# Designing a minibinder for a DUF3108 protein

The target is the DUF3108 domain-containing protein from Halomonas rituensis.

Target sequence: MAQAATHTQQTPLAEPKPFEAQYRFEMRGWPSATITHQFTQEGNHWLSDMSFSVTVAKGAERSRFVVNEDSVHSLIYSSSYALFGIGETYQLEEAEMLLPDRQAALFELSRQAGNQGCVITSPCEINYLDHRGREEQFVYYLVQRGPISLPAGEYDAVTVALVDAEKPDRKLQLSFHPDFPGLVLSADYRREGRRETTLSLTHFQPQGGATP

Starting binder: DEEEEKIKAMYKEAMKALKFVKSFGPLDVIKYMDDFDDDFDSDDEDADDGEKEIRRMAKKILKKLLKRMQ

Computed backbone of the complex, before any changes:
Amino acid sequence: MAQAATHTQQTPLAEPKPFEAQYRFEMRGWPSATITHQFTQEGNHWLSDMSFSVTVAKGAERSRFVVNEDSVHSLIYSSSYALFGIGETYQLEEAEMLLPDRQAALFELSRQAGNQGCVITSPCEINYLDHRGREEQFVYYLVQRGPISLPAGEYDAVTVALVDAEKPDRKLQLSFHPDFPGLVLSADYRREGRRETTLSLTHFQPQGGATP
Amino acid sequence: DEEEEKIKAMYKEAMKALKFVKSFGPLDVIKYMDDFDDDFDSDDEDADDGEKEIRRMAKKILKKLLKRMQ
Repeated sequence: MAQAATHTQQTPLAEPKPFEAQYRFEMRGWPSATITHQFTQEGNHWLSDMSFSVTVAKGAERSRFVVNEDSVHSLIYSSSYALFGIGETYQLEEAEMLLPDRQAALFELSRQAGNQGCVITSPCEINYLDHRGREEQFVYYLVQRGPISLPAGEYDAVTVALVDAEKPDRKLQLSFHPDFPGLVLSADYRREGRRETTLSLTHFQPQGGATP
Repeated sequence: DEEEEKIKAMYKEAMKALKFVKSFGPLDVIKYMDDFDDDFDSDDEDADDGEKEIRRMAKKILKKLLKRMQ
């Protein structure tokens, strides 16, 4: 029935570790911006916070979730934005989330990214709730493993391509740190081969004495 | 006319800011970059209330500017 859900992981998924990260976000035709990502622990809950703030605009997303051996469980999610002081705030409660919220989904994807069974001819699925609680589905496959060079330094990386099957000329490549689940190293979005948006790690600080 | 086309171009530039605030997360990019409506003459029925208000205010301001330029 659910063939995409039958991935067998021989090696345990990496354990969550707290960190801080900053990114340079670039969108075609727009000045670059800094995104801040904090991943912290409160008891057995994990908090993933992404935000930015510039003079006329701000945005933030926060997810609180539990990390199990091979899955995540979202407890509460919030998202907000404002442009010129006008915006919206959304919140999803646990009972509304039968799938991970998109912050928790990013964490889950980062842990599953190295799965050798996720190849272009047999891709894997990612299913999650957007900020309004609507279901989203994409496919992904492993592109490569190897080092990448970023403003923050050089890192071993696991790189996947995320694709909407209905729009195959559009591809998001995400590179993840193999030892820090949830940490994006870079993102590169392209449409018809043209780069539209990039995210690049500019600062990375492990927390709590975790080994780099 | 030429002034009206300038106003439409200004609207497209203003909408880049809205696009940015709605697509800054890694997974949000693939969702919002392709389907984002920046056409002055169209309505986006899927927009939330904040987005609708931002678009309405932007159009109102630019229409007032067009009248003053004439």

All structures and binding changes described here are computational predictions, not laboratory measurements.

## The binder's loop and hydrophobic contacts

Step 1 is D46->S/D48->L/E51->R. Binder D46 grazes target R132, D48 hydrogen-bonds to target Y81 and Y90, and the backbone of E51 bonds to Y81. Predicted binding is much weaker than for the starting design, which remains the reference, the best design so far. No reliable pose emerges. Leucine cannot make aspartate's hydrogen bonds, which may contribute.

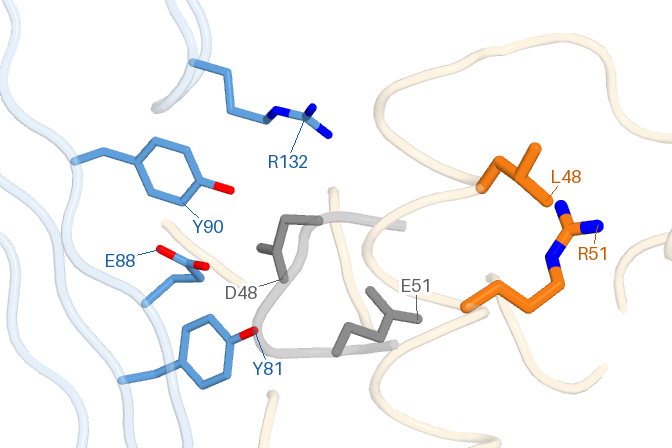
D48->L/E51->R overlaid on the earlier pose near target Y81, E88 and Y90, with old side chains gray, new ones orange and target residues blue. In every panel, a dashed line is a polar contact in that particular model; some don't hold up in repeat predictions, and the text doesn't count them.

Step 2 tries L27->Q/D34->N. Binder L27 rests against target R102, L106 and Y128, while D34 forms a salt bridge with target R170 and a hydrogen bond with Y189. The pair greatly weakens predicted binding, leaving the pose uncertain. A polar amide probably suits the leucine's largely hydrophobic site poorly, although a charge is removed too.

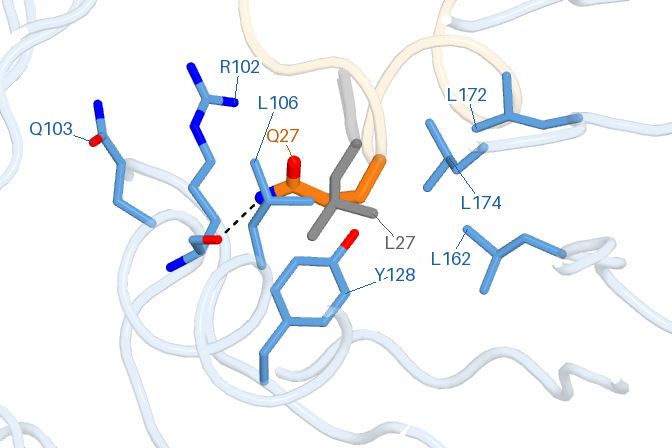
L27->Q beside target R102, L106 and Y128.

Step 3 makes L18->P/F20->Y/F24->R in helix 1. Binder L18 brushes target Y81 and L83, F20 contacts target F25, W30, A33 and F52, and F24 lies against target I35, M50 and F52. Predicted binding falls sharply. The model cannot place the binder convincingly; a charge among hydrophobic residues and a proline within a helix are both plausible causes.

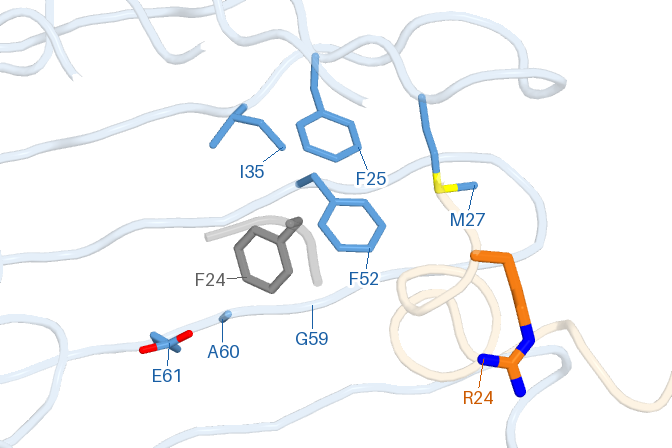
F24->R overlaid on the earlier pose near target I35, F52 and G59.

Step 4 is K19->Y/F20->V/I30->M. Binder K19 touches target M27, F20 occupies the site just described, and I30 nestles among target F138, L162, V163, L172 and Y189. This variant is predicted to bind more weakly. Binder M30 keeps those neighbors, but Y19 finds no stable partner and V20 loses target W30 and A33, suggesting that valine is too small.

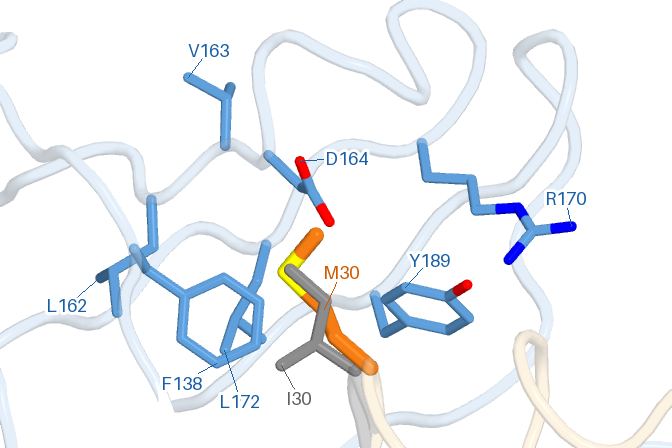
I30->M among target F138, L162, L172 and Y189.

Step 5 introduces A17->V/D34->H/D46->N. Binder A17 lies against target W30 and L83, D34 engages target R170, Y189 and R191, and D46 skims target R132. Weaker predicted binding results. Binder V17 keeps the same partners and N46 gains a backbone bond to target R132, but H34 retains only contact with target Y189. Its lost polar interactions may matter here.

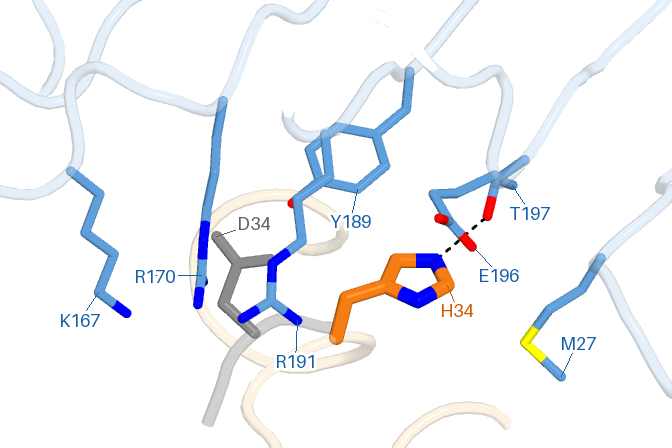
D34->H near target R170, Y189 and R191.

Step 6 is L27->F/D34->E/D46->E, enlarging binder residues that meet target L106 and Y128, target R170 and Y189, and the edge of R132, respectively. Predicted binding is far weaker, and no dependable pose is found. Charges are unchanged, so size or geometry is the likelier problem.

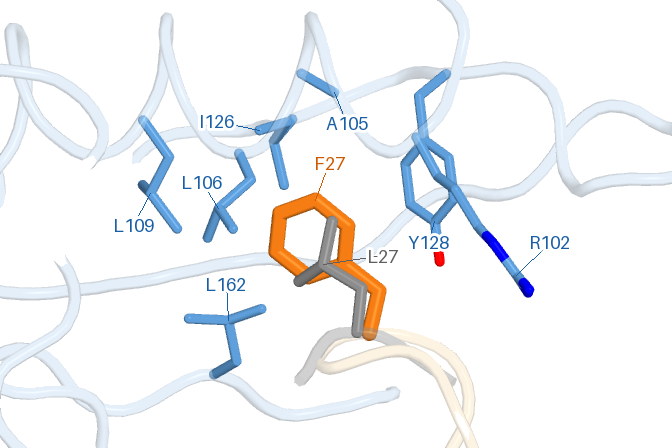
L27->F near target R102, L106 and Y128.

## Helix 1 and the polar contacts

Step 7 makes A14->I/A17->P/V21->I. Binder A14 has no persistent contact, A17 touches target W30 and L83, and V21 touches target F52 and Y81. Predicted binding is stronger, and all three substitutions enter the reference. Binder I21 additionally reaches target A57, perhaps filling spare room. I14 and P17 add no partners, and their individual effects are unknown.

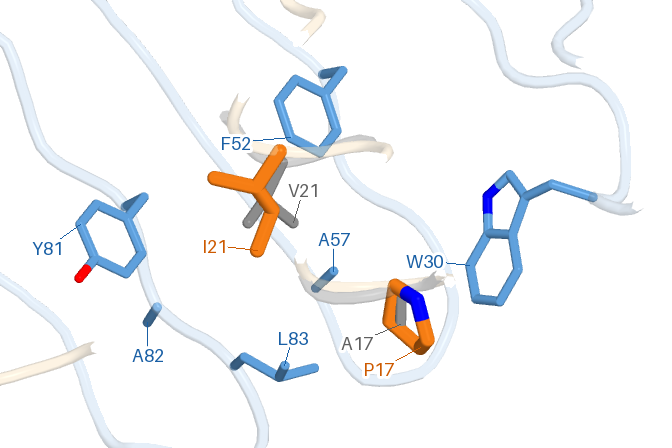
V21->I/A17->P beside target W30, F52, A57, Y81 and L83.

Step 8 tests D34->E/E51->S. Binder D34 now pairs with target R170 and R191 and hydrogen-bonds to Y189, while the E51 backbone bonds to target Y81. The variant has much weaker predicted binding. Binder E34 pairs with target K167 and R170 but leaves Y189 and R191, and S51 loses its contact. Keeping the charge at position 34 does not preserve its interactions, though either substitution could be responsible.

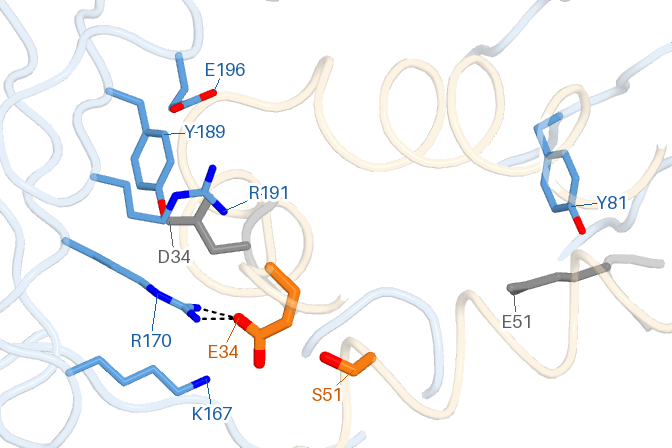
D34->E/E51->S with target Y81, K167, R170, Y189 and R191.

Step 9 is P17->I/K19->L/D35->S. Binder P17 contacts target W30 and L83, K19 contacts target M27, and D35 forms salt bridges with target K167 and R170. Predicted binding drops steeply. The pose shifts: binder I17 keeps its neighbors, L19 hardly reaches target M27, and S35 loses the salt bridges. Weaker anchoring may allow the movement.

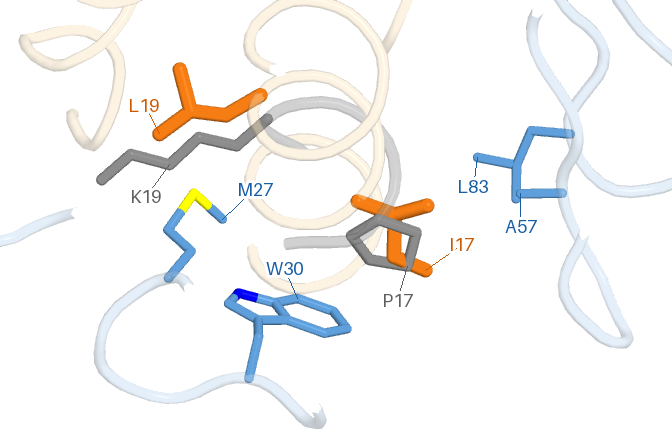
P17->I/K19->L near target M27, W30 and L83.

Step 10 tries I21->H/L27->F. Binder I21 sits against target F52, A57 and Y81, and L27 against target A105, L106 and Y128. Much weaker binding is predicted, without a trustworthy pose. Histidine brings polarity to a hydrophobic site. Phenylalanine at binder position 27 again accompanies a large loss, hinting at limited space.

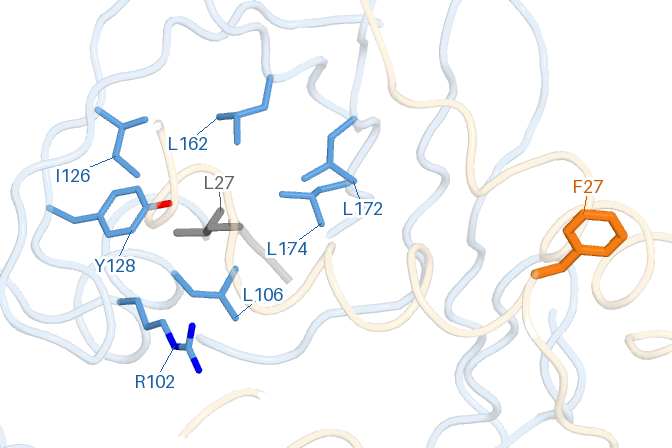
L27->F overlaid on the earlier pose near target L106, I126 and Y128.

Step 11 is D48->N/E53->M. Binder D48 hydrogen-bonds to target Y81 and Y90 despite the nearby negative charge of E88, and E53 leans on target I86. Predicted binding is greatly weakened, and the pose is unresolved. Removing a repulsion might seem helpful, but the tyrosine hydroxyls may prefer a charged acceptor. The effect of binder M53 cannot be separated.

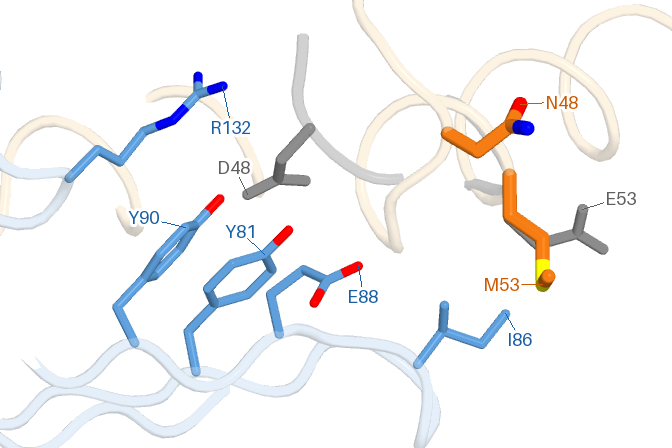
D48->N/E53->M overlaid on the earlier pose near target Y81, I86, E88 and Y90.

Step 12 makes F20->W/I30->A/D35->S. Binder F20 contacts the target patch around F25 and F52, I30 meets target F138, L162, L172 and Y189, and D35 pairs with target K167 and R170. Predicted binding weakens. Binder W20 extends to target S32 and V54, but A30 loses target L162 and S35 loses its salt bridges. These losses may outweigh any benefit from the larger ring.

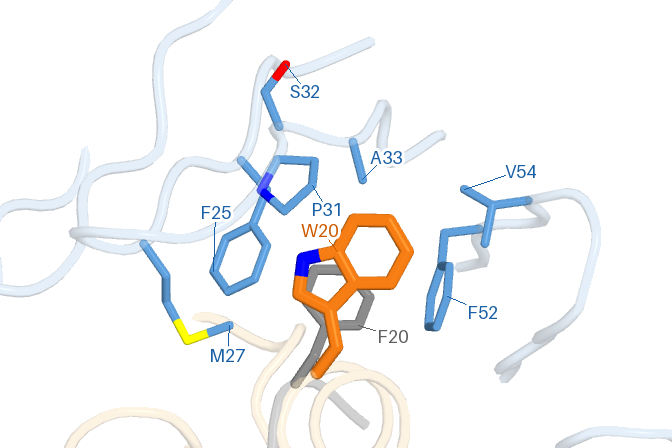
F20->W among target F25, M27, S32, F52 and V54.

## Helix 2 and its neighbors

Step 13 is V29->I/D34->G/D48->E. Binder V29 touches target L172 and Y189, D34 engages target R170, Y189 and R191, and D48 bonds to target Y81 and Y90. Together they leave predicted binding far weaker. Binder I29 adds target F25 and T197, G34 makes a backbone bond to target R170, and E48 abandons the tyrosines for target H131 and R132. Either acidic residue's lost contacts could explain the decline.

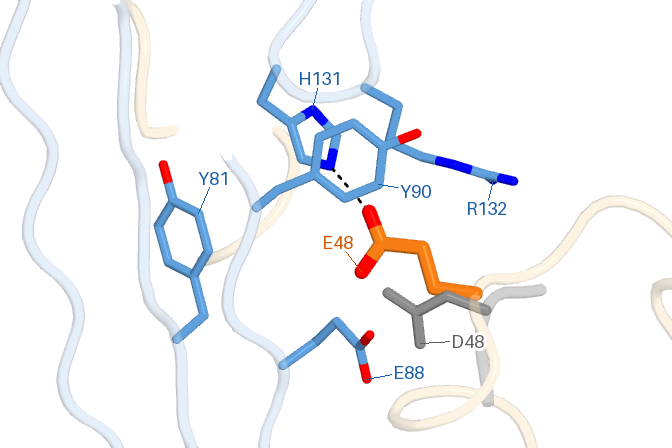
D48->E near target Y81, Y90, H131 and R132.

Step 14 introduces G25->S/V29->I. Binder G25 only brushes target R102, and V29 contacts target L172 and Y189. Predicted binding strengthens, making this the reference. Binder S25 settles against target R102, and I29 again reaches target F25 and T197. Fuller packing probably helps, and I29 now looks an unlikely cause of the loss in step 13.

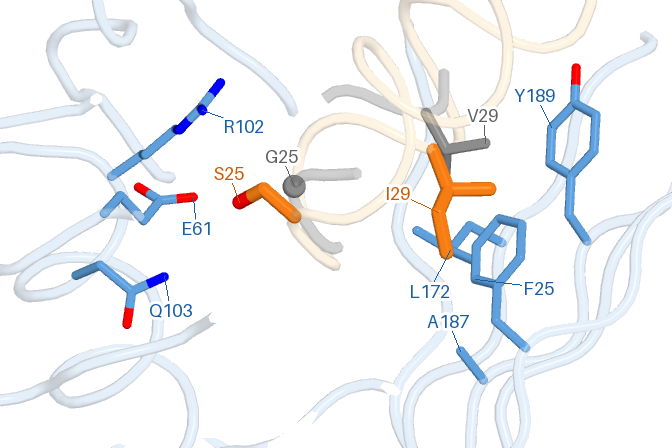
V29->I/G25->S near target F25, R102, L172 and Y189.

Step 15 tests K19->V/F20->V/D46->Y. Binder K19 touches target M27, and F20 touches target F25, A33 and F52. D46 now has a backbone bond to target R132 and a salt bridge with R134. Predicted binding suffers a large loss. Binder V19 adds target W30, V20 trades target A33 for I35, and Y46 has no lasting contact. The short valine at position 20 and the missing salt bridge are both suspects.

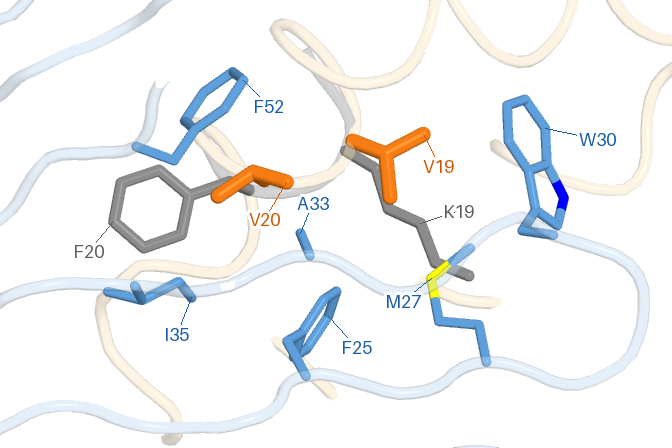
F20->V/K19->V near target F25, M27, W30 and F52, with the old binder overlaid on the new pose.

Step 16 is F20->M/D28->S/D34->G. Binder F20 meets target F25, A33 and F52; D28 pairs with target R102 and bonds to Y128; D34 bonds to target Y189 and pairs with R191. Stronger binding is predicted, and this variant becomes the reference. Binder M20 also reaches target M27 and W30, S28 scarcely meets target R102, and the G34 backbone bonds to target R191.

Flexible methionine may fit this patch better, although no substitution is isolated. Both aspartates are dispensable in this combination, so lost salt bridges alone are an inadequate explanation for the earlier results at position 34. Suspicion for step 13 shifts toward D48->E.

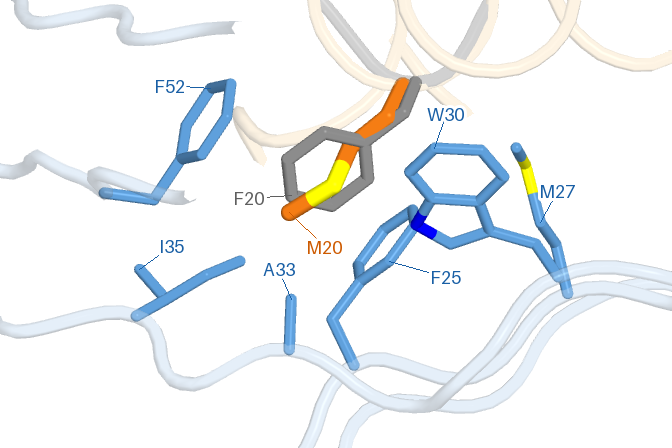
F20->M among target F25, M27, W30, A33 and F52.

## The edges of the interface

Step 17 makes I29->L/Y32->W/G50->Y. Binder I29 contacts target L172, Y189 and T197, Y32 hydrogen-bonds to target R134, and the G50 backbone bonds to target E88. The prediction is for much weaker binding, so the reference stands. Binder L29 trades target Y189 for F25, W32 moves to target M27 and Y189, and Y50 loses contact. The bulkier rings may disrupt the geometry those hydrogen bonds require.

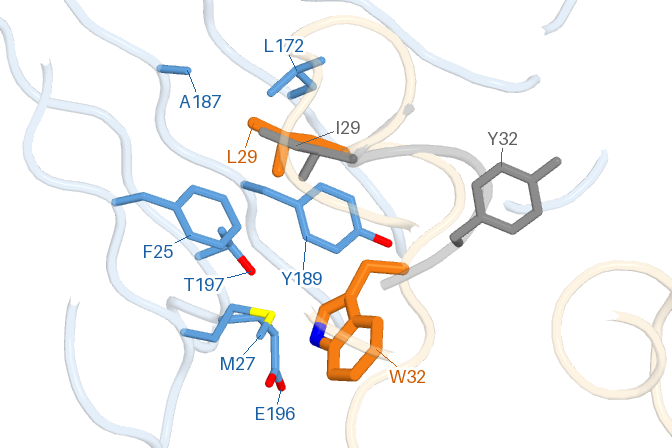
I29->L/Y32->W near target F25, M27, L172 and Y189.

Step 18 is K16->Y/S23->Y/D46->Q. Binder K16 touches target M27 and W30 and bonds to the G29 backbone, S23 grazes target F25, and D46 engages target R132 and R134. Predicted binding declines markedly. Binder Y16 bonds to the target's P31 backbone instead, Y23 gains nothing, and Q46 loses the salt bridge. Binder P17 and M20 also lose target W30, suggesting disturbed packing along helix 1.

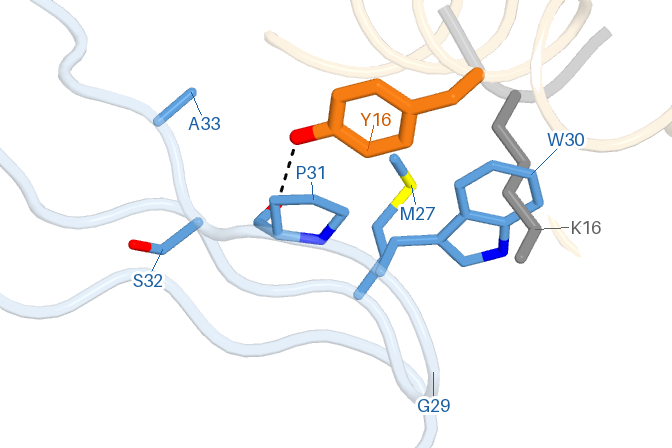
K16->Y beside target M27, G29, W30 and P31.

## What the target favors

The best design comes from step 16 and carries A14->I/A17->P/F20->M/V21->I/G25->S/D28->S/V29->I/D34->G. It has a confidently modelled interface and much stronger predicted binding than the start.

Final binder: DEEEEKIKAMYKEIMKPLKMIKSFSPLSIIKYMGDFDDDFDSDDEDADDGEKEIRRMAKKILKKLLKRMQ

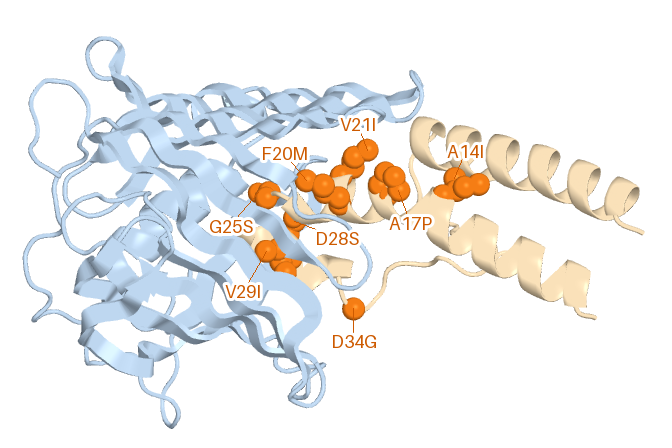
The final complex, with the target pale blue, the binder pale orange and side chains that differ from the start as orange spheres.

The predictions favor a hydrophobic center with carefully sized side chains. On helix 1, binder M20, I21 and F24 cover the target surface around F52, while P17 meets target W30 and L83. On helix 2, binder L27 fits against target L106 and Y128, and I29 and I30 against target L172 and Y189. Small residues, S25, S28 and G34, are accommodated nearby.

Around that center, the predictions favor keeping binder D48 for target Y81 and Y90, D35 for target K167 and R170, D46 and Y32 for target R134, and K16 for the target's G29 backbone. They argue against valine at binder position 20, polar or charged residues at 21, 24 and 27, phenylalanine at 27, bulky additions at the edges, and even conservative replacements of D48. Because every step combines substitutions, these preferences are inferences from sets of changes.